Tuning a nanobody against a Fusobacterium RidA family protein

The starting design is a 113-residue nanobody that sits against its target, a RidA family protein from Fusobacterium, using all three CDRs and some framework. Structures and binding effects here are inferred by computation, not observed. Numbering is sequential along each chain, without an antibody scheme.

Target: MKKIVYNVPENTRMTFPFSHAAEADGVIYLSGQPSMNLATGEFIDGNFEEQFEQCFKNLEAVLKAAELDNSNVIKCTVFLTDMRDFPLMNELYKKKFKNPYPARSCFSVTGLPMGAKVEIEMIAKR

Starting design: QVQLQESGGGLVQPGGSLRLSCAASGTISSLSLLGWYRQAPGKERELVASILFDTMTAYAESVEGRFTISRDNVKNTLYLQMNSLKPEDTAMYYCRDQLAKSWGQGTQVTVSS

The binder's CDR2 runs along target residues 14–18, with T57 pairing backbones with target T15. Binder L31, L33, L52 and Q98 surround target M114. In the framework, L47 rests against target G41 and E42, and E61 forms a salt bridge with target R13. Mutations are always in the binder, and each candidate is compared with the working design, the best so far.

1. Introducing L52->Y, M56->Q and Y59->D lowers predicted affinity. L52 lay against target M114 and M56 against target F16, P17 and F18, while Y59 only grazed target R13. The candidate has no reliable modelled placement. Polar groups may suit those greasy surfaces poorly, but no single mutation can be blamed.

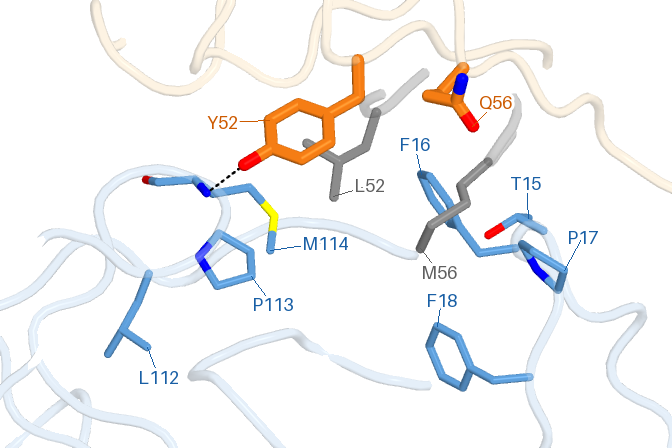
L52->Y and M56->Q near target F16, P17, F18 and M114, with old side chains gray, new ones orange and target residues blue. The close-ups each come from a single predicted structure, whose polar contacts are dashed; the text follows the consensus of the predictions, so the two can differ.

2. So here's the deal with the L33->Y, L52->I, K101->S variant: it is predicted to bind worse. Both leucines touched target M114, and K101 hardly reached target D45. No dependable pose emerges, so crowding around the methionine is only a guess.

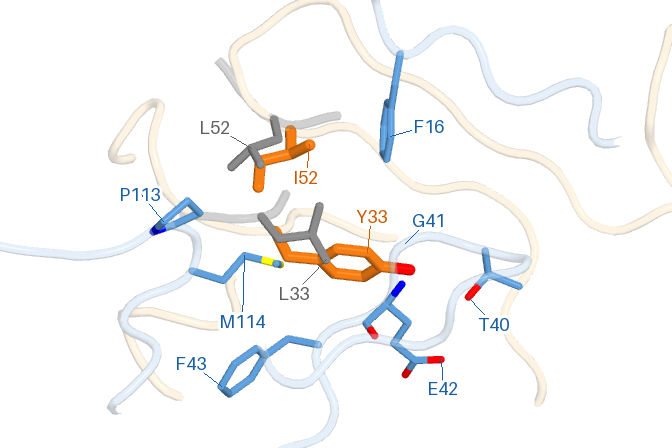
L33->Y and L52->I near target F43, P113 and M114.

3. Predicted effect on affinity, Y59->W: strongly beneficial. Where tyrosine merely brushed target R13, tryptophan lies across target R13, M14 and T15, and its backbone hydrogen-bonds with R13. The larger ring plausibly settles CDR2 along this strand, outweighing the loss of binder E61's salt bridge. This becomes the working design.

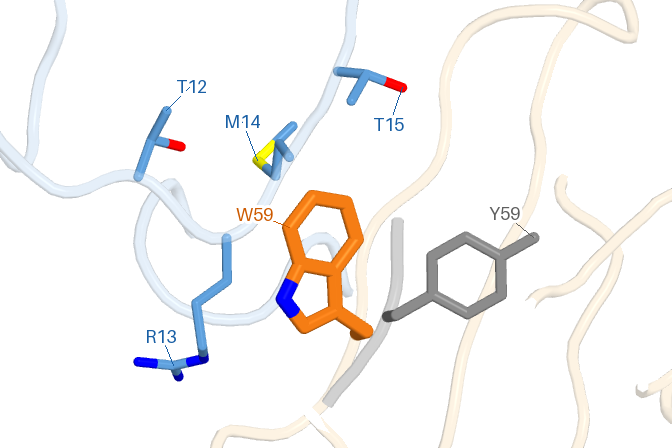
Y59->W beside target R13, M14 and T15.

4. If L33->N is made, binding is likely to be comparable. Leucine touched target E42 and M114; asparagine keeps M114 and hydrogen-bonds to the backbone of target G41. Binder Y37 gains a hydrogen bond to target E42, and K101 a salt bridge to target D45. These additions bring no clear benefit, so L33 stays.

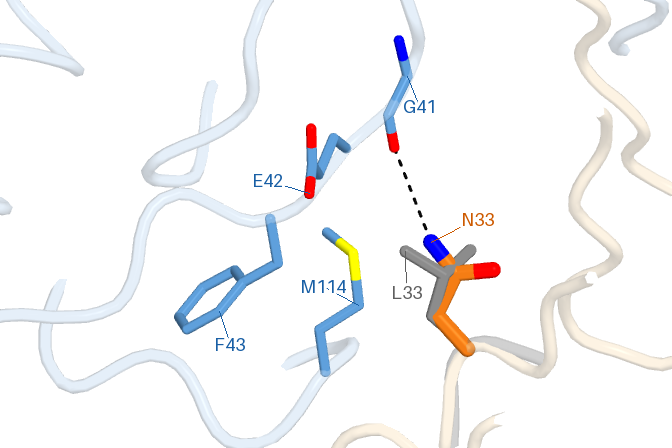
L33->N among target G41, E42 and M114.

5. Introducing L33->M, T57->S, A58->G and W59->Q sharply reduces predicted affinity. M33 reaches target M36, F43 and M114, but positions 57–59 give up their hydrogen bonds and close contacts with target R13–T15. Binder M56 also leaves target F16 and F18. Loss of the strand pairing is the likely cause, though the mutations cannot be separated.

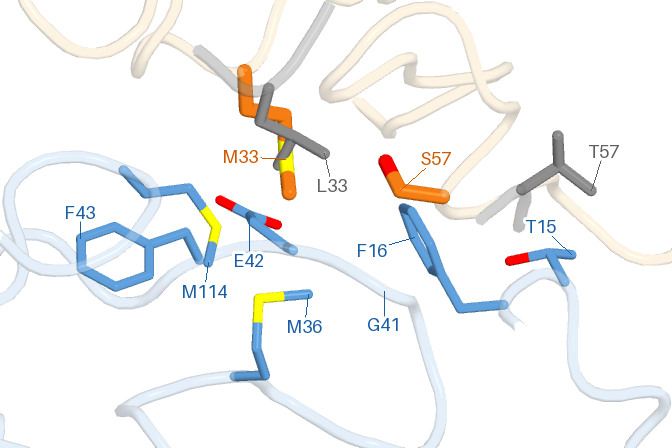
L33->M and T57->S with target T15, M36, F43 and M114.

6. So here's the deal with the Q98->W variant: its predicted binding is far worse. In CDR3, glutamine touched target M114 and hydrogen-bonded to its backbone. With tryptophan there is no trustworthy pose, suggesting that this spot needs the slim polar side chain or lacks room for the ring.

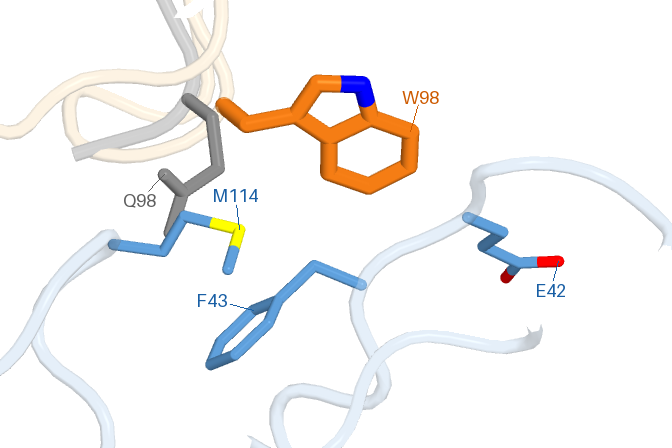
Q98->W near target E42, F43 and M114.

7. Predicted effect on affinity, L31->N, T55->D and A58->Y together: beneficial. N31 keeps the backbone pairing with target M114, touches target P113, and adds side-chain hydrogen bonds to the L112 and M114 backbone, which leucine cannot make. D55 meets target P17, which threonine only skimmed. Where A58 touched just target M14, Y58 also covers target R13, T40 and G41, hydrogen-bonding to R13 and the T40 backbone. All three enter the working design and share the credit.

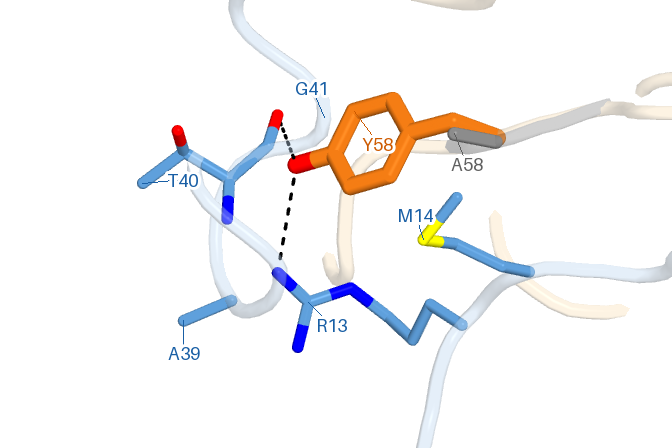
A58->Y between target R13, M14, T40 and G41.

8. If N31->L, Y58->A and W59->Y are made, binding is likely to be much poorer. These reversions remove N31's side-chain hydrogen bonds, Y58's reach to target R13, T40 and G41, and W59's cover of the target strand. D55 remains, and apparently cannot hold the gains alone.

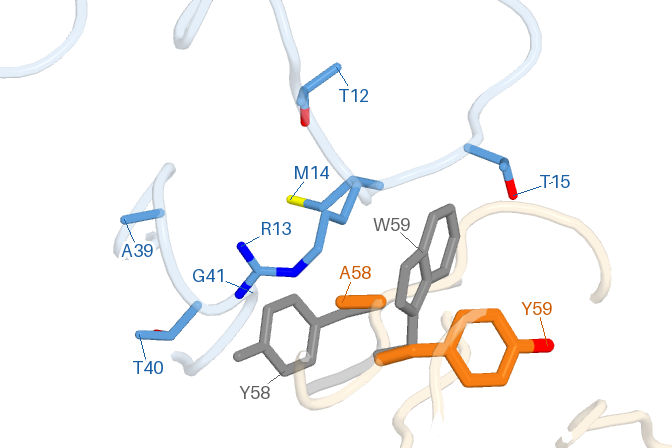
Y58->A and W59->Y beside target R13, M14, T15 and T40.

9. Introducing L52->H leaves predicted affinity about unchanged. Histidine keeps leucine's contact with target M114 and adds target P113, but binder F53 loses P113. It looks like an even trade, and the working design keeps leucine.

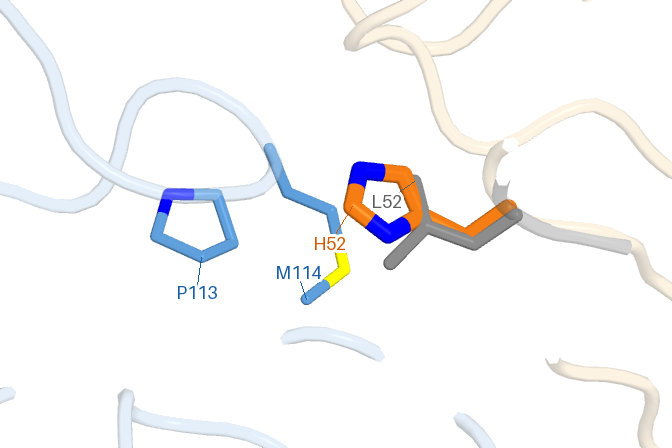
L52->H next to target P113 and M114.

10. So here's the deal with the Y58->M variant: it is expected to bind about the same. Methionine gives up tyrosine's hydrogen bonds and nestles among target M14, F16, M36 and G41, while binder Q98 and L99 lose some hold on target M114. Nonpolar filling seems able to stand in for those bonds. Y58 stays.

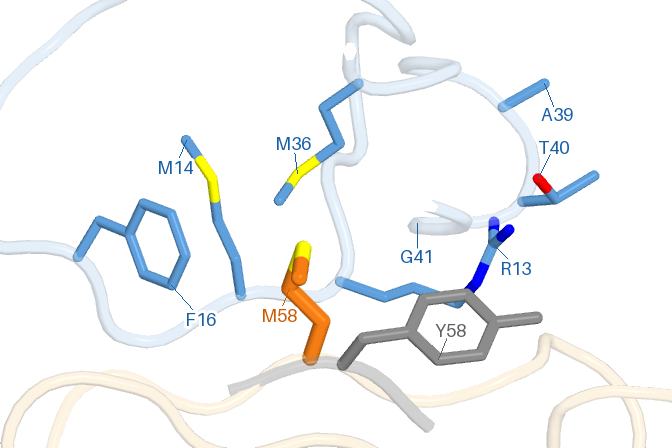
Y58->M among target M14, F16, M36 and G41.

11. Predicted effect on affinity, S30->R, L52->H, D55->E and L99->I together: beneficial. Position 30 has no lasting contact before or after, E55 loosens its hold on target P17, and I99 touches target M114 as leucine did. H52 again takes over target P113 from binder F53. Elsewhere, binder Y37 and L47 gain contact with target E42 and G41 respectively, and Q98 hydrogen-bonds to target D45. The mutated residues' own contacts don't explain the gain, and H52 alone was neutral. All four join the working design.

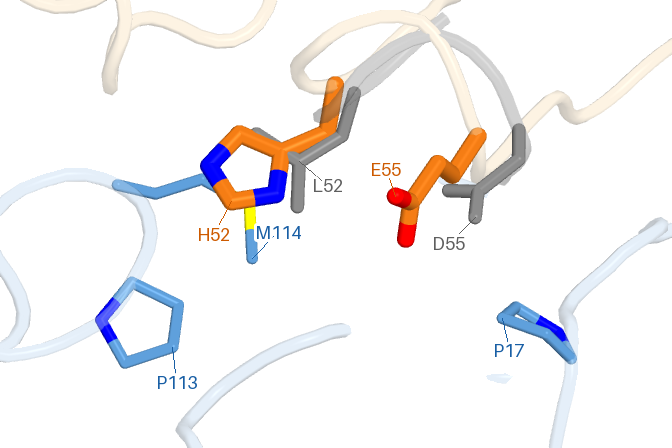
L52->H and D55->E with target P17, P113 and M114.

12. If L33->I, H52->K, Y58->V and I99->A are made, binding is likely to be far poorer. Three of the original residues touched target M114, and Y58 linked target R13 to T40. The complex cannot be modelled with confidence. Putting charge beside M114 and shrinking two contact residues could each contribute.

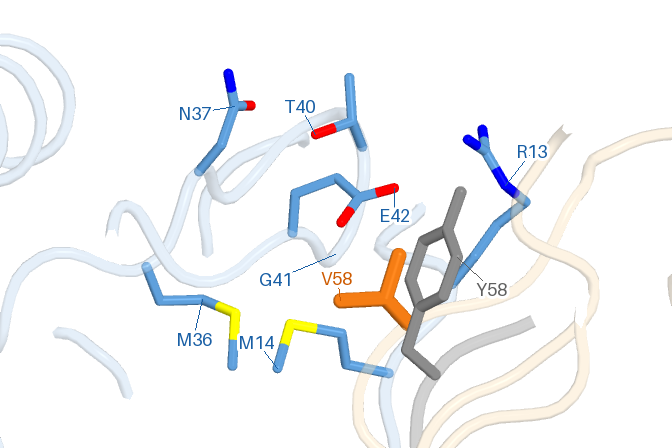
Y58->V, laid onto the earlier design's pose, near target R13, M14, T40 and G41.

13. Introducing L33->I, E55->I, T57->S and I99->R greatly decreases predicted affinity. I33 and R99 keep their predecessors' contacts, and I55 loses only faint ones. S57 still pairs with the target T15 backbone but lacks threonine's bond to that side chain. Binder N31 loses its backbone pairing with target M114, and H52 slips off that residue. This loosening may be the problem, and new salt bridges from binder E64 to target R13 and binder R96 to target E42 do not compensate.

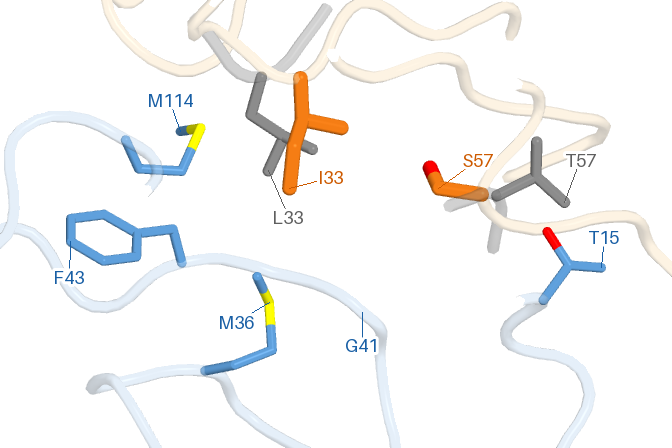
L33->I and T57->S with target T15, M36 and M114.

14. So here's the deal with the H52->L, E55->T, W59->Y variant: it is predicted to bind worse. L52 hands target P113 back to binder F53, and position 55 stays marginal. Y59 keeps a backbone hydrogen bond to target R13 but no longer covers the strand, while binder T57 and Y58 lose bonds to target T15 and T40 respectively. That fits the tryptophan advantage isolated in candidate 3.

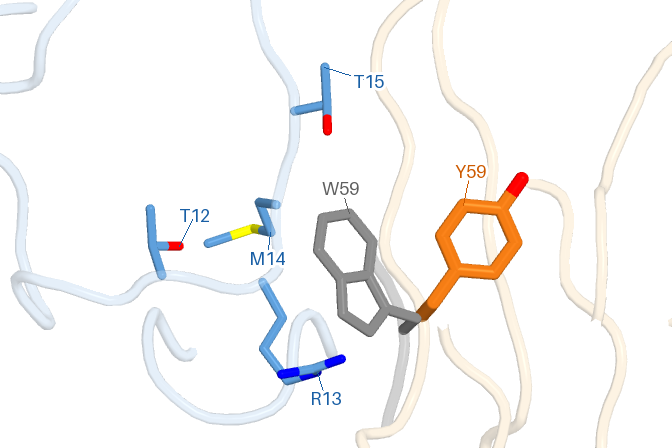
W59->Y alongside target R13, M14 and T15.

15. Predicted effect on affinity, L33->F, S50->K, E55->I and T57->K together: strongly detrimental. L33 fitted against target M36 and M114, T57 bonded to target T15, and S50 and E55 were barely involved. No convincing pose results. Larger side chains at 33, 50 and 57 may crowd the interface, but that is conjecture.

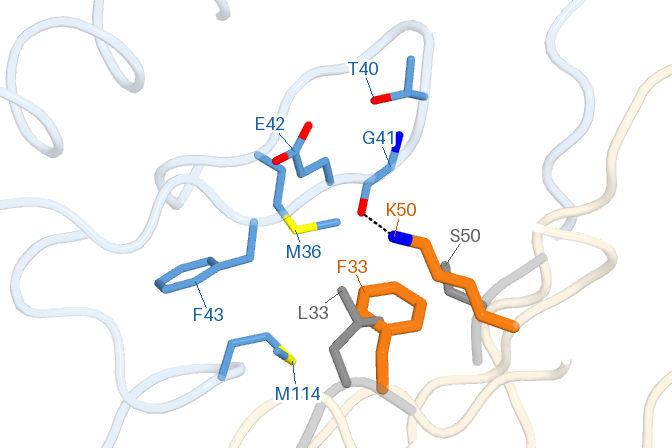
L33->F and S50->K near target M36, G41, E42 and M114.

16. If N31->D, H52->L, Y58->A and W59->Y are made, binding is likely to be much poorer. The original residues held both target L112–M114 and the R13–T15 strand, and no reliable placement survives. Aspartate cannot donate hydrogen bonds to backbone carbonyls as asparagine can, and both aromatic positions shrink, so both areas plausibly suffer.

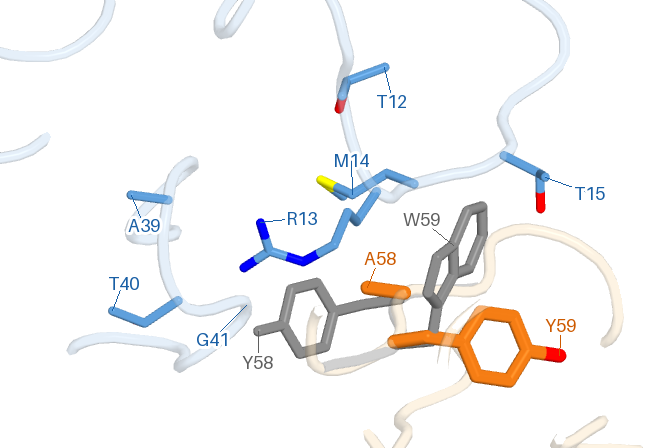
Y58->A and W59->Y, laid onto the earlier design's pose, near target R13, M14, T15 and T40.

The best design overall is candidate 11, carrying S30->R, L31->N, L52->H, T55->E, A58->Y, Y59->W and L99->I. Its interface is confidently modelled, and it is predicted to bind far better than the start.

Final design: QVQLQESGGGLVQPGGSLRLSCAASGTISRNSLLGWYRQAPGKERELVASIHFDEMTYWAESVEGRFTISRDNVKNTLYLQMNSLKPEDTAMYYCRDQIAKSWGQGTQVTVSS

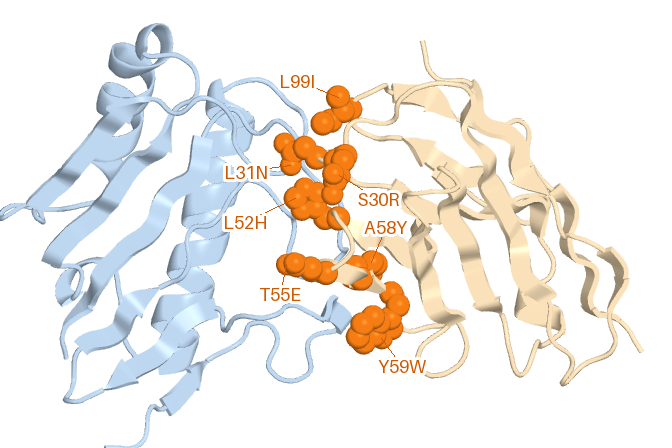
The whole final complex, with the target pale blue, the binder pale orange and side chains that differ from the start as orange spheres.

So what does this target want? Along its R13–T15 strand, the predictions favor backbone pairing by binder T57 and W59, with tryptophan the clearest single gain. Binder position 58 accepts a substantial side chain, tyrosine or methionine, while M56 covers target F16 and F18.

Around target M114, they favor a snug collar of binder residues: asparagine at 31 and glutamine at 98 to bond with the target backbone, leucine or asparagine at 33, histidine or leucine at 52, and an aliphatic residue at 99. Binder Y37 and L47 support this from the framework at target G41 and E42.

The predictions argue against tryptophan at 98 and against giving up W59. More tentatively, since these only came in combinations, avoid aromatics at 33, replacing T57, and very small residues at 58. Extra salt bridges are no dependable substitute for a close fit at the strand and the methionine.